# Reading a minibinder's interface with a tail protein

The starting design is an 83-residue helical minibinder that rests its second helix against a largely helical patch of its target, a tail protein, with support from its third helix.

Target sequence: MSKTSEPIALSAPIKRGDTEITEIVLRKPASGELRGLKLTDLLNGDVSATIRLVPRISQPSLTEQEVAAMDPADLYDCADEIAGFLSWKRVKALESQEA

Starting design: STLEALYALLPEAEGDDAVAVSRLLFMHIFISRYIKENSPEASRELLESLKADTERKLAASADDPLLVEAYSTALASIKRELQ

This is the structural model for those sequences.
């Protein structure tokens, strides 16, 4: 069962032509999607690493330019979910499997 | 010291409480890096948003003393950065 974040409601919607993206979901990155990124940077909330990773895991898929232009609070929400996938959400999932 | 206070709560936290405390630890680390690397205006905007979110979570957790302490600790840290 793959892991996804709770929906992230964007405080500053992303415009795409006549539509807006008001909400995104992030999924747990696969190992290949981490290529070129340092785990420690993601765990510490590095802005540049977050901007590079979100396009690879967001639903709907965002461009790097769109992520770079996000409201800082929305970017924080993304960084928080990513750190969770790589740390505390991973530990919680393992605890469930041990039961 | 904010980091130390939040870490002290982790052994007492179970399930969703442990997740919440871990997210507050991450928030503190994120804020610390963000302030060093970004303009004062962007930092203030982020801090105001996180303050409001933390206030909402504190109010929603009034019946959970561990979370009240965790969110109160985080909120005090955010307010200090906004001075």
């Amino acid at each position: 069962m793959s892991k996804t974040s709770e929906p992230i409601a964007l405080s500053a919607p992303i415009k795409r032509g006549d539509t807006e993206i008001t909400e995104i979901v992030l999924r747990k990155p696969a190992s290949g999607e981490l290529r070129g990124l340092k785990l420690t940077d993601l765990l510490n909330g590095d802005v540049s690493a977050t901007i590079r990773l979100v396009p690879r895991i967001s639903q709907p898929s965002l461009t790097e330019q769109e992520v770079a232009a996000m409201d800082p609070a929305d970017l924080y929400d993304c960084a928080d979910e990513i750190a969770g996938f790589l740390s505390w959400k991973r530990v919680k999932a393992l605890e469930s499997q041990e039961a | 010291s904010t980091l130390e206070a939040l870490y002290a709560l982790l052994p007492e936290a179970e399930g969703d409480d442990a997740v919440a405390v871990s997210r507050l630890l991450f928030m503190h680390i994120f804020i610390s890096r963000y302030i060093k690397e970004n303009s004062p205006e962007a930092s203030r905007e982020l801090l105001e948003s996180l303050k409001a979110d933390t206030e909402r979570k504190l109010a929603a957790s009034a019946d959970d003393p561990l979370l009240v302490e965790a969110y109160s600790t985080a909120l005090a840290s955010i307010k200090r950065e906004l001075q």

At the center, binder Phe26 and Phe30 lie against target Gly45, Tyr76 and Ala79. To one side, binder Val19, Ser22 and Arg23 meet target Trp88; to the other, binder Tyr34 and Leu46 meet target Pro72. All structures and outcomes here are model predictions, so experiments might show something different.

## 1. R23Y

Binder Arg23 forms salt bridges with target Asp80 and Glu81 and leans on Trp88. Can tyrosine do this job? The mutant is expected to be a far weaker binder than the start. It has no reliable placement on the target, but losing a positive charge beside two acids is a plausible cause.

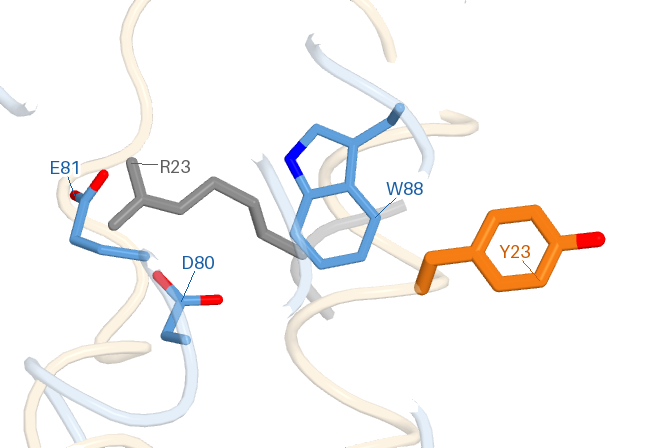
R23Y laid onto the earlier pose near target Asp80, Glu81 and Trp88, with the old side chain gray, the new one orange and target residues blue. Dashes in these pictures mark polar contacts in a single prediction; the discussion ignores those that don't recur across predictions.

## 2. L50R

Binder Leu50, on the third helix, touches target Tyr76. What happens with arginine there? By the score, the mutant is far inferior, and its binding mode is uncertain. In this background, an uncompensated charge beside the aromatic ring may be costly.

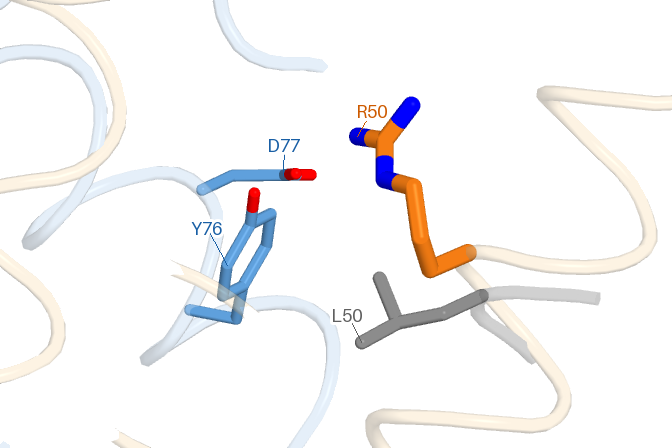
L50R laid onto the earlier pose, with target Tyr76 and Asp77.

## 3. R23P

Could proline replace binder Arg23 beside target Asp80, Glu81 and Trp88? The replacement is computed to be highly unfavorable, and no dependable complex emerges. Proline lacks both the charge and a backbone amide hydrogen, so it probably disturbs the helix as well.

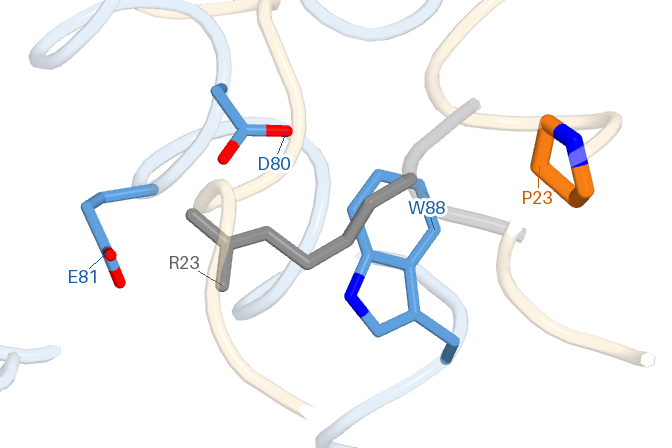
R23P overlaid on the earlier pose, with target Asp80, Glu81 and Trp88.

## 4. L50M

What if binder Leu50, against target Tyr76, becomes another hydrophobic residue, methionine? A weaker binder is expected. The geometry is too uncertain to show why, though a more flexible chain may cost more to hold in place.

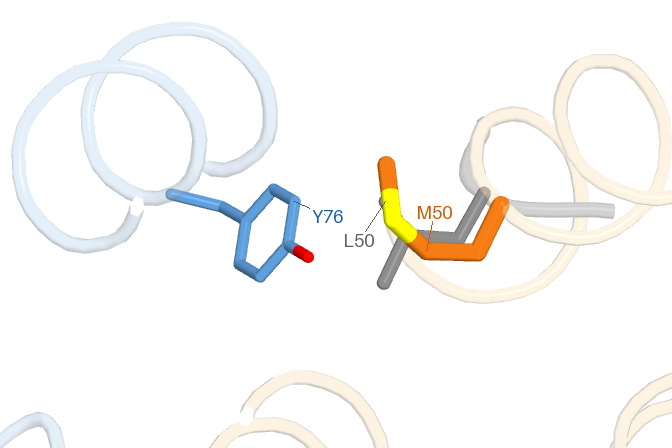
L50M beside target Tyr76.

## 5. R23E

What follows from reversing the charge of binder Arg23, the partner of target Asp80 and Glu81? Glutamate is far inferior by the score. The model cannot place this mutant with confidence, and repulsion among the acids is a likely contributor.

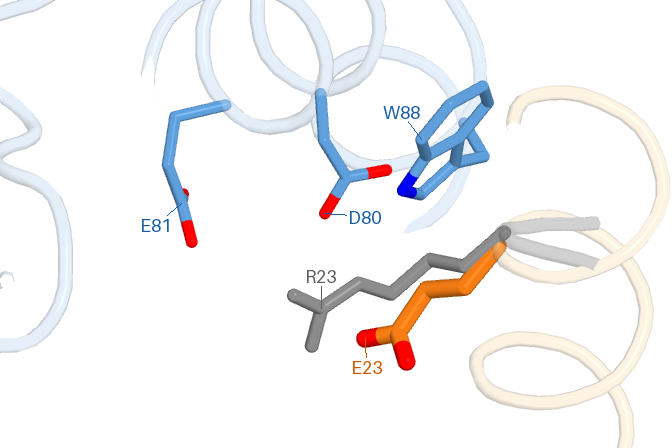
R23E set onto the earlier pose, with target Asp80, Glu81 and Trp88.

## 6. R23M

Binder Arg23 offers target Trp88 a long side chain and the neighboring acids a charge. How does methionine, long but neutral, compare? It is computed to be very unfavorable, with no trustworthy arrangement of the two chains. Length alone is apparently insufficient.

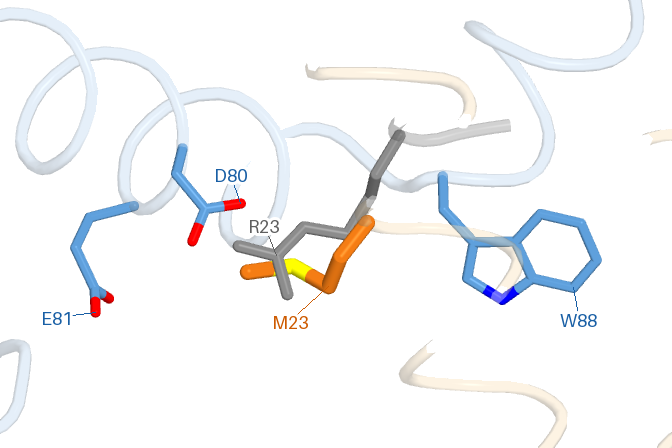
R23M near target Asp80, Glu81 and Trp88.

## 7. M27T

Binder Met27 reaches from the second helix to target Tyr76. How does threonine fare there? This mutant is expected to be a much weaker binder, and its docking is unresolved. Threonine is shorter and branches close to the backbone, which may cost both packing and helix stability in this design.

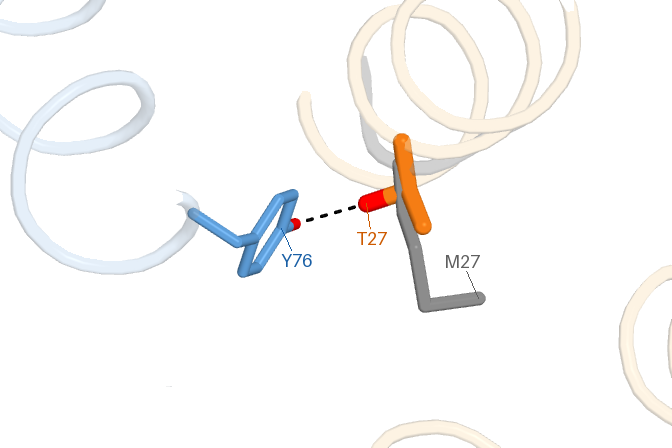
M27T beside target Tyr76.

## 8. R23K

Can lysine stand in for binder Arg23 against target Asp80, Glu81 and Trp88? The score is essentially unchanged, so the start remains the running best. Lys23 keeps the Asp80 salt bridge and the Trp88 contact, though not the bridge to Glu81. Together with the other replacements here, this suggests that the position needs a positive charge on a long chain.

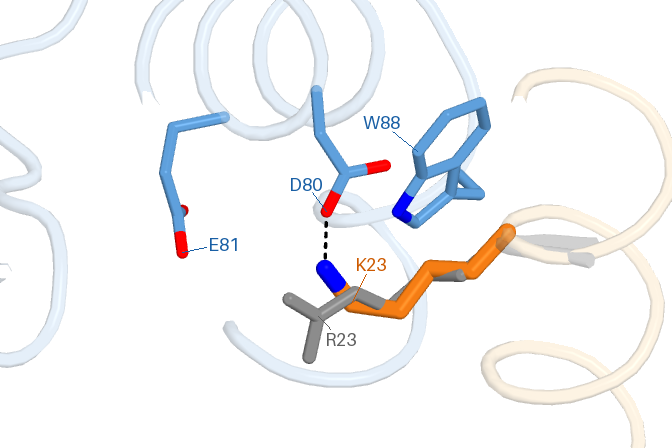
R23K with target Asp80, Glu81 and Trp88.

## 9. R33N

Binder Arg33 lies against a target loop and its neighbor Asn44, forming a salt bridge with Asp46. What does a short, neutral asparagine do? The mutant is expected to be a far stronger binder and becomes the running best, so R33N is carried forward. Asn33 gives up the salt bridge and hydrogen-bonds to the backbone of target Asn44 and Gly45. A compact amide fitted to the backbone probably anchors the helix better than a flexible charge pair.

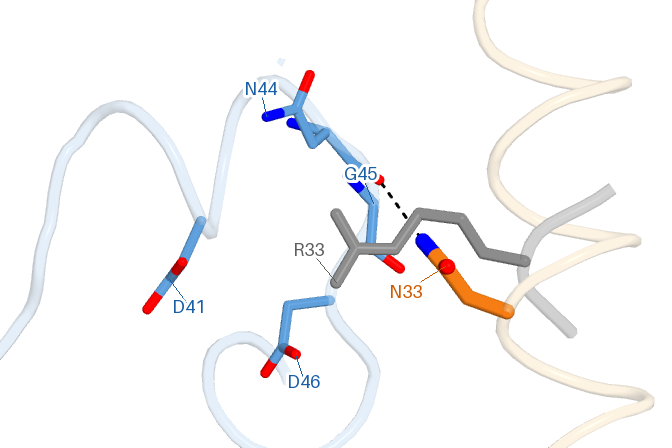
R33N with target Asp41, Asn44, Gly45 and Asp46.

## 10. F30I

Binder Phe30 now covers target Gly45, Val47, Tyr76 and Ala79. Will isoleucine serve? The replacement is computed to be strongly unfavorable, leaving no credible bound structure. Isoleucine is hydrophobic too, but presumably cannot span this surface as a flat ring does.

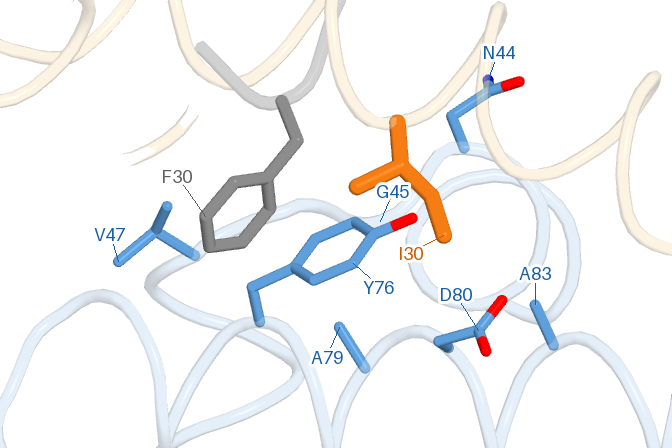
F30I among target Gly45, Val47, Tyr76 and Ala79.

## 11. M27E and L50R

Binder Met27 and Leu50 both touch target Tyr76. What if they become glutamate and arginine? The pair is computed to be about neutral and is not kept. Both new residues contact Tyr76, and Glu27 also hydrogen-bonds to it. The contrast with L50R alone could reflect the opposite charges offsetting each other, or support from binder Asn33; this mutant cannot separate the two.

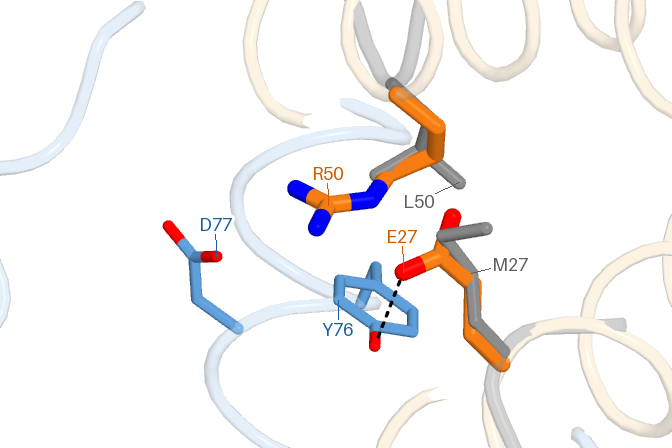
M27E and L50R near target Tyr76 and Asp77.

## 12. Y7R and E45R

Binder Tyr7, on the first helix, has no consistent target contact, while binder Glu45, on the third, sits near the like-charged target Asp71. What does arginine at both positions bring? The mutant is superior by the score, and both replacements join the running best. Arg45 only grazes target Asp71 and Pro72, and Arg7 has no steady partner. Relief of charge repulsion is a reasonable explanation, but neither replacement can be credited alone.

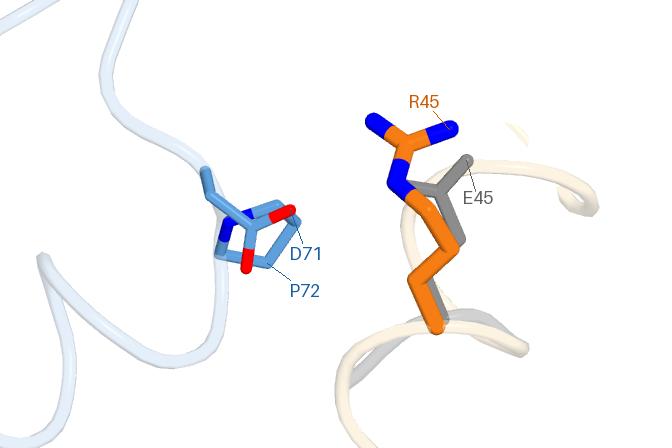
E45R beside target Asp71 and Pro72.

## 13. F30Y

The ring of binder Phe30 meets target Gly45, Val47, Leu75, Tyr76 and Ala79. Does adding a hydroxyl matter? Predicted binding stays about the same, and phenylalanine is retained. Tyr30 still covers Gly45, Tyr76 and Ala79. Binder Leu46 gains contact with target Tyr76, while binder Asn33 loses its bond to Gly45. Set beside isoleucine, this points to the aromatic ring as the important feature.

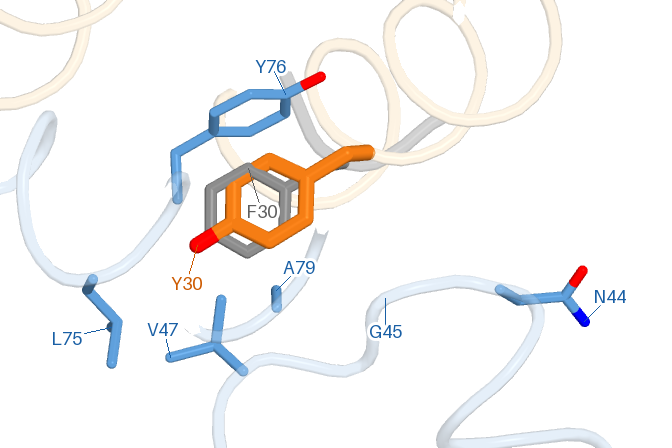
F30Y with target Gly45, Val47, Leu75, Tyr76 and Ala79.

## 14. R23E and R45E

Binder Arg23 pairs with target Asp80 and touches Trp88, while binder Arg45 brushes target Asp71 and Pro72. What if both become glutamate? A far weaker binder is expected, with no well-defined complex. Each replacement would put an acid near a target acid, and R23E alone was already very costly in the starting design.

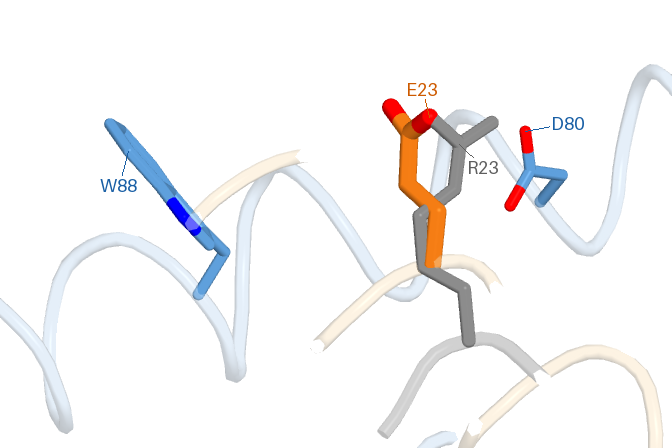
R23E near target Asp80 and Trp88.

## 15. M27S and L50G

What happens when binder Met27 and Leu50, both against target Tyr76, shrink to serine and glycine? By the score, the mutant is level with the running best, which stays in place. Both new residues make only glancing contacts, and the binder shifts. Its Arg23 leaves target Trp88, gaining a hydrogen bond to the Asp80 backbone and a salt bridge to Glu81. These gains may offset the lost packing.

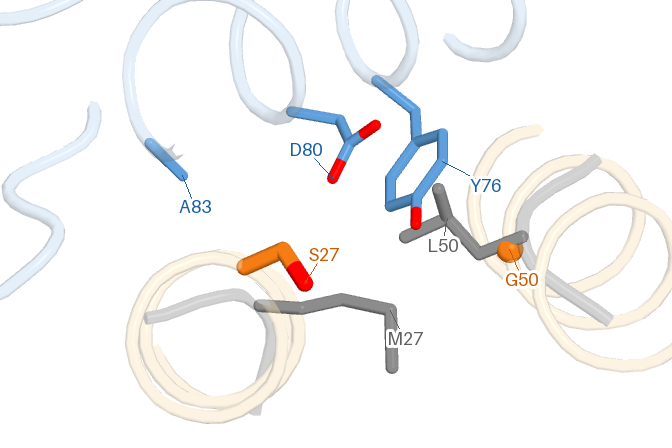
M27S and L50G with target Tyr76, Asp80 and Ala83, the old binder laid onto the new pose.

## 16. F26W and L50F

Binder Phe26 nestles among target Leu43, Gly45, Tyr76, Ala79, Asp80, Ala83 and Trp88, and binder Leu50 adjoins Tyr76. How do the larger tryptophan and phenylalanine fare? Together they are computed to be highly unfavorable. Phe50 still touches Tyr76, and Trp26 hydrogen-bonds to the Leu43 backbone. However, target Trp88 loses contact with binder positions 19, 23 and 26, and binder Asp16 loses its salt bridge to target Lys92. Added bulk may pry that side open, though neither replacement is tested alone.

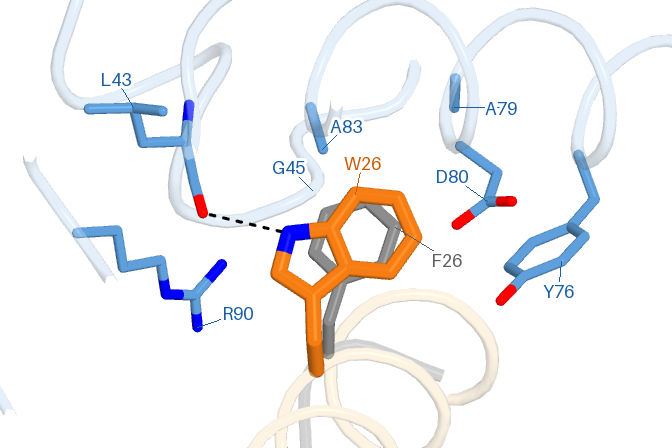
F26W among target Leu43, Gly45, Tyr76, Ala79, Asp80, Ala83 and Arg90.

## 17. F26Q

Can glutamine take the seat of binder Phe26, between target Leu43, Tyr76, Ala83 and Trp88? The mutant is far inferior by the score. Gln26 touches target Asn44 and Gly45 and hydrogen-bonds to the Ala79 backbone, but binder Asn33 loses its backbone bonds. The new polar contact seems a poor exchange for those bonds and the ring's broad packing.

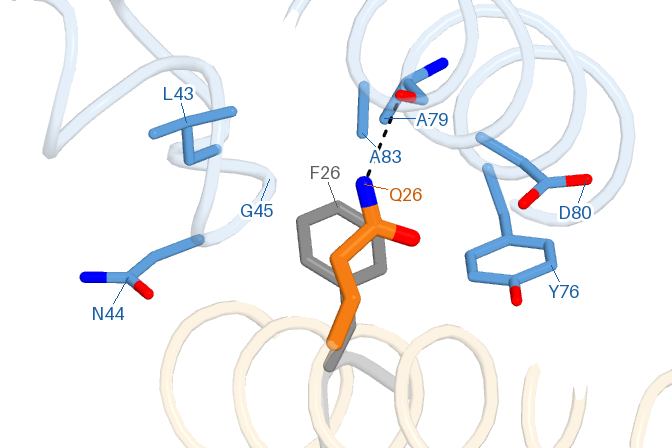
F26Q with target Leu43, Asn44, Gly45, Tyr76 and Ala79.

## 18. I29K

Binder Ile29 rests against target Asn44. What does lysine do in its place? The mutant is expected to be a much stronger binder and becomes the running best. Lys29 keeps the contact, adds a hydrogen bond to Asn44 and forms a salt bridge with target Glu95. Binder Arg7 now also pairs with Glu95, and binder Leu10 and Ser22 meet target Lys92 and Val91, respectively, although binder Asp16 loses its bridge to Lys92. Lysine probably suits this polar edge and helps engage the target helix bearing Glu95.

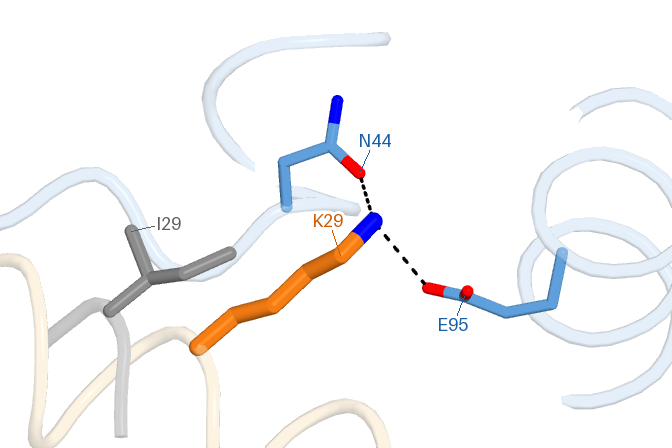
I29K with target Asn44 and Glu95.

## What the target asks of a binder

The overall best design carries Y7R, I29K, R33N and E45R. Its interface is confidently modelled, and it is expected to be a far stronger binder than the start.

Final design: STLEALRALLPEAEGDDAVAVSRLLFMHKFISNYIKENSPEASRRLLESLKADTERKLAASADDPLLVEAYSTALASIKRELQ

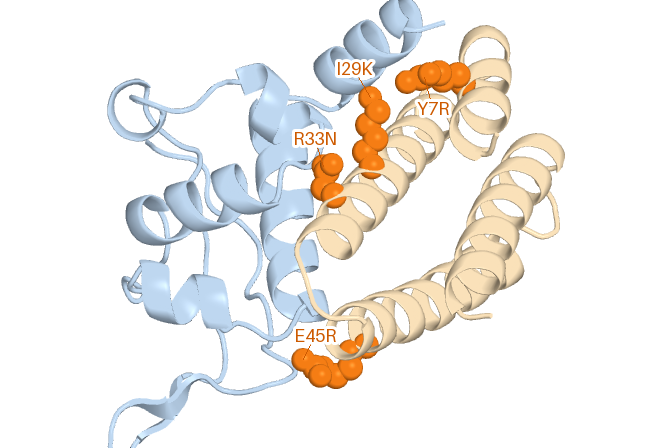
The whole final complex, with the target pale blue, the binder pale orange and side chains that differ from the start as orange spheres.

The predictions favor an aromatic center on the binder's second helix: phenylalanine at 26 and phenylalanine or tyrosine at 30, lying over target Gly45, Tyr76 and Ala79. Beside it, they favor asparagine at 33, bonded to the target backbone. Positive charges should face the target's acids, with arginine or lysine at 23 toward Asp80, lysine at 29 toward Glu95, and arginines at 7 and 45, favored as a pair, toward Glu95 and Asp71.

Binder positions 27 and 50 depend on context: single replacements are unfavorable in the start, while some paired ones are tolerated in later designs, making methionine and leucine the cautious choices. The predictions argue against removing or reversing the charge at 23, giving up the ring at 26 or 30, and enlarging 26 and 50 together.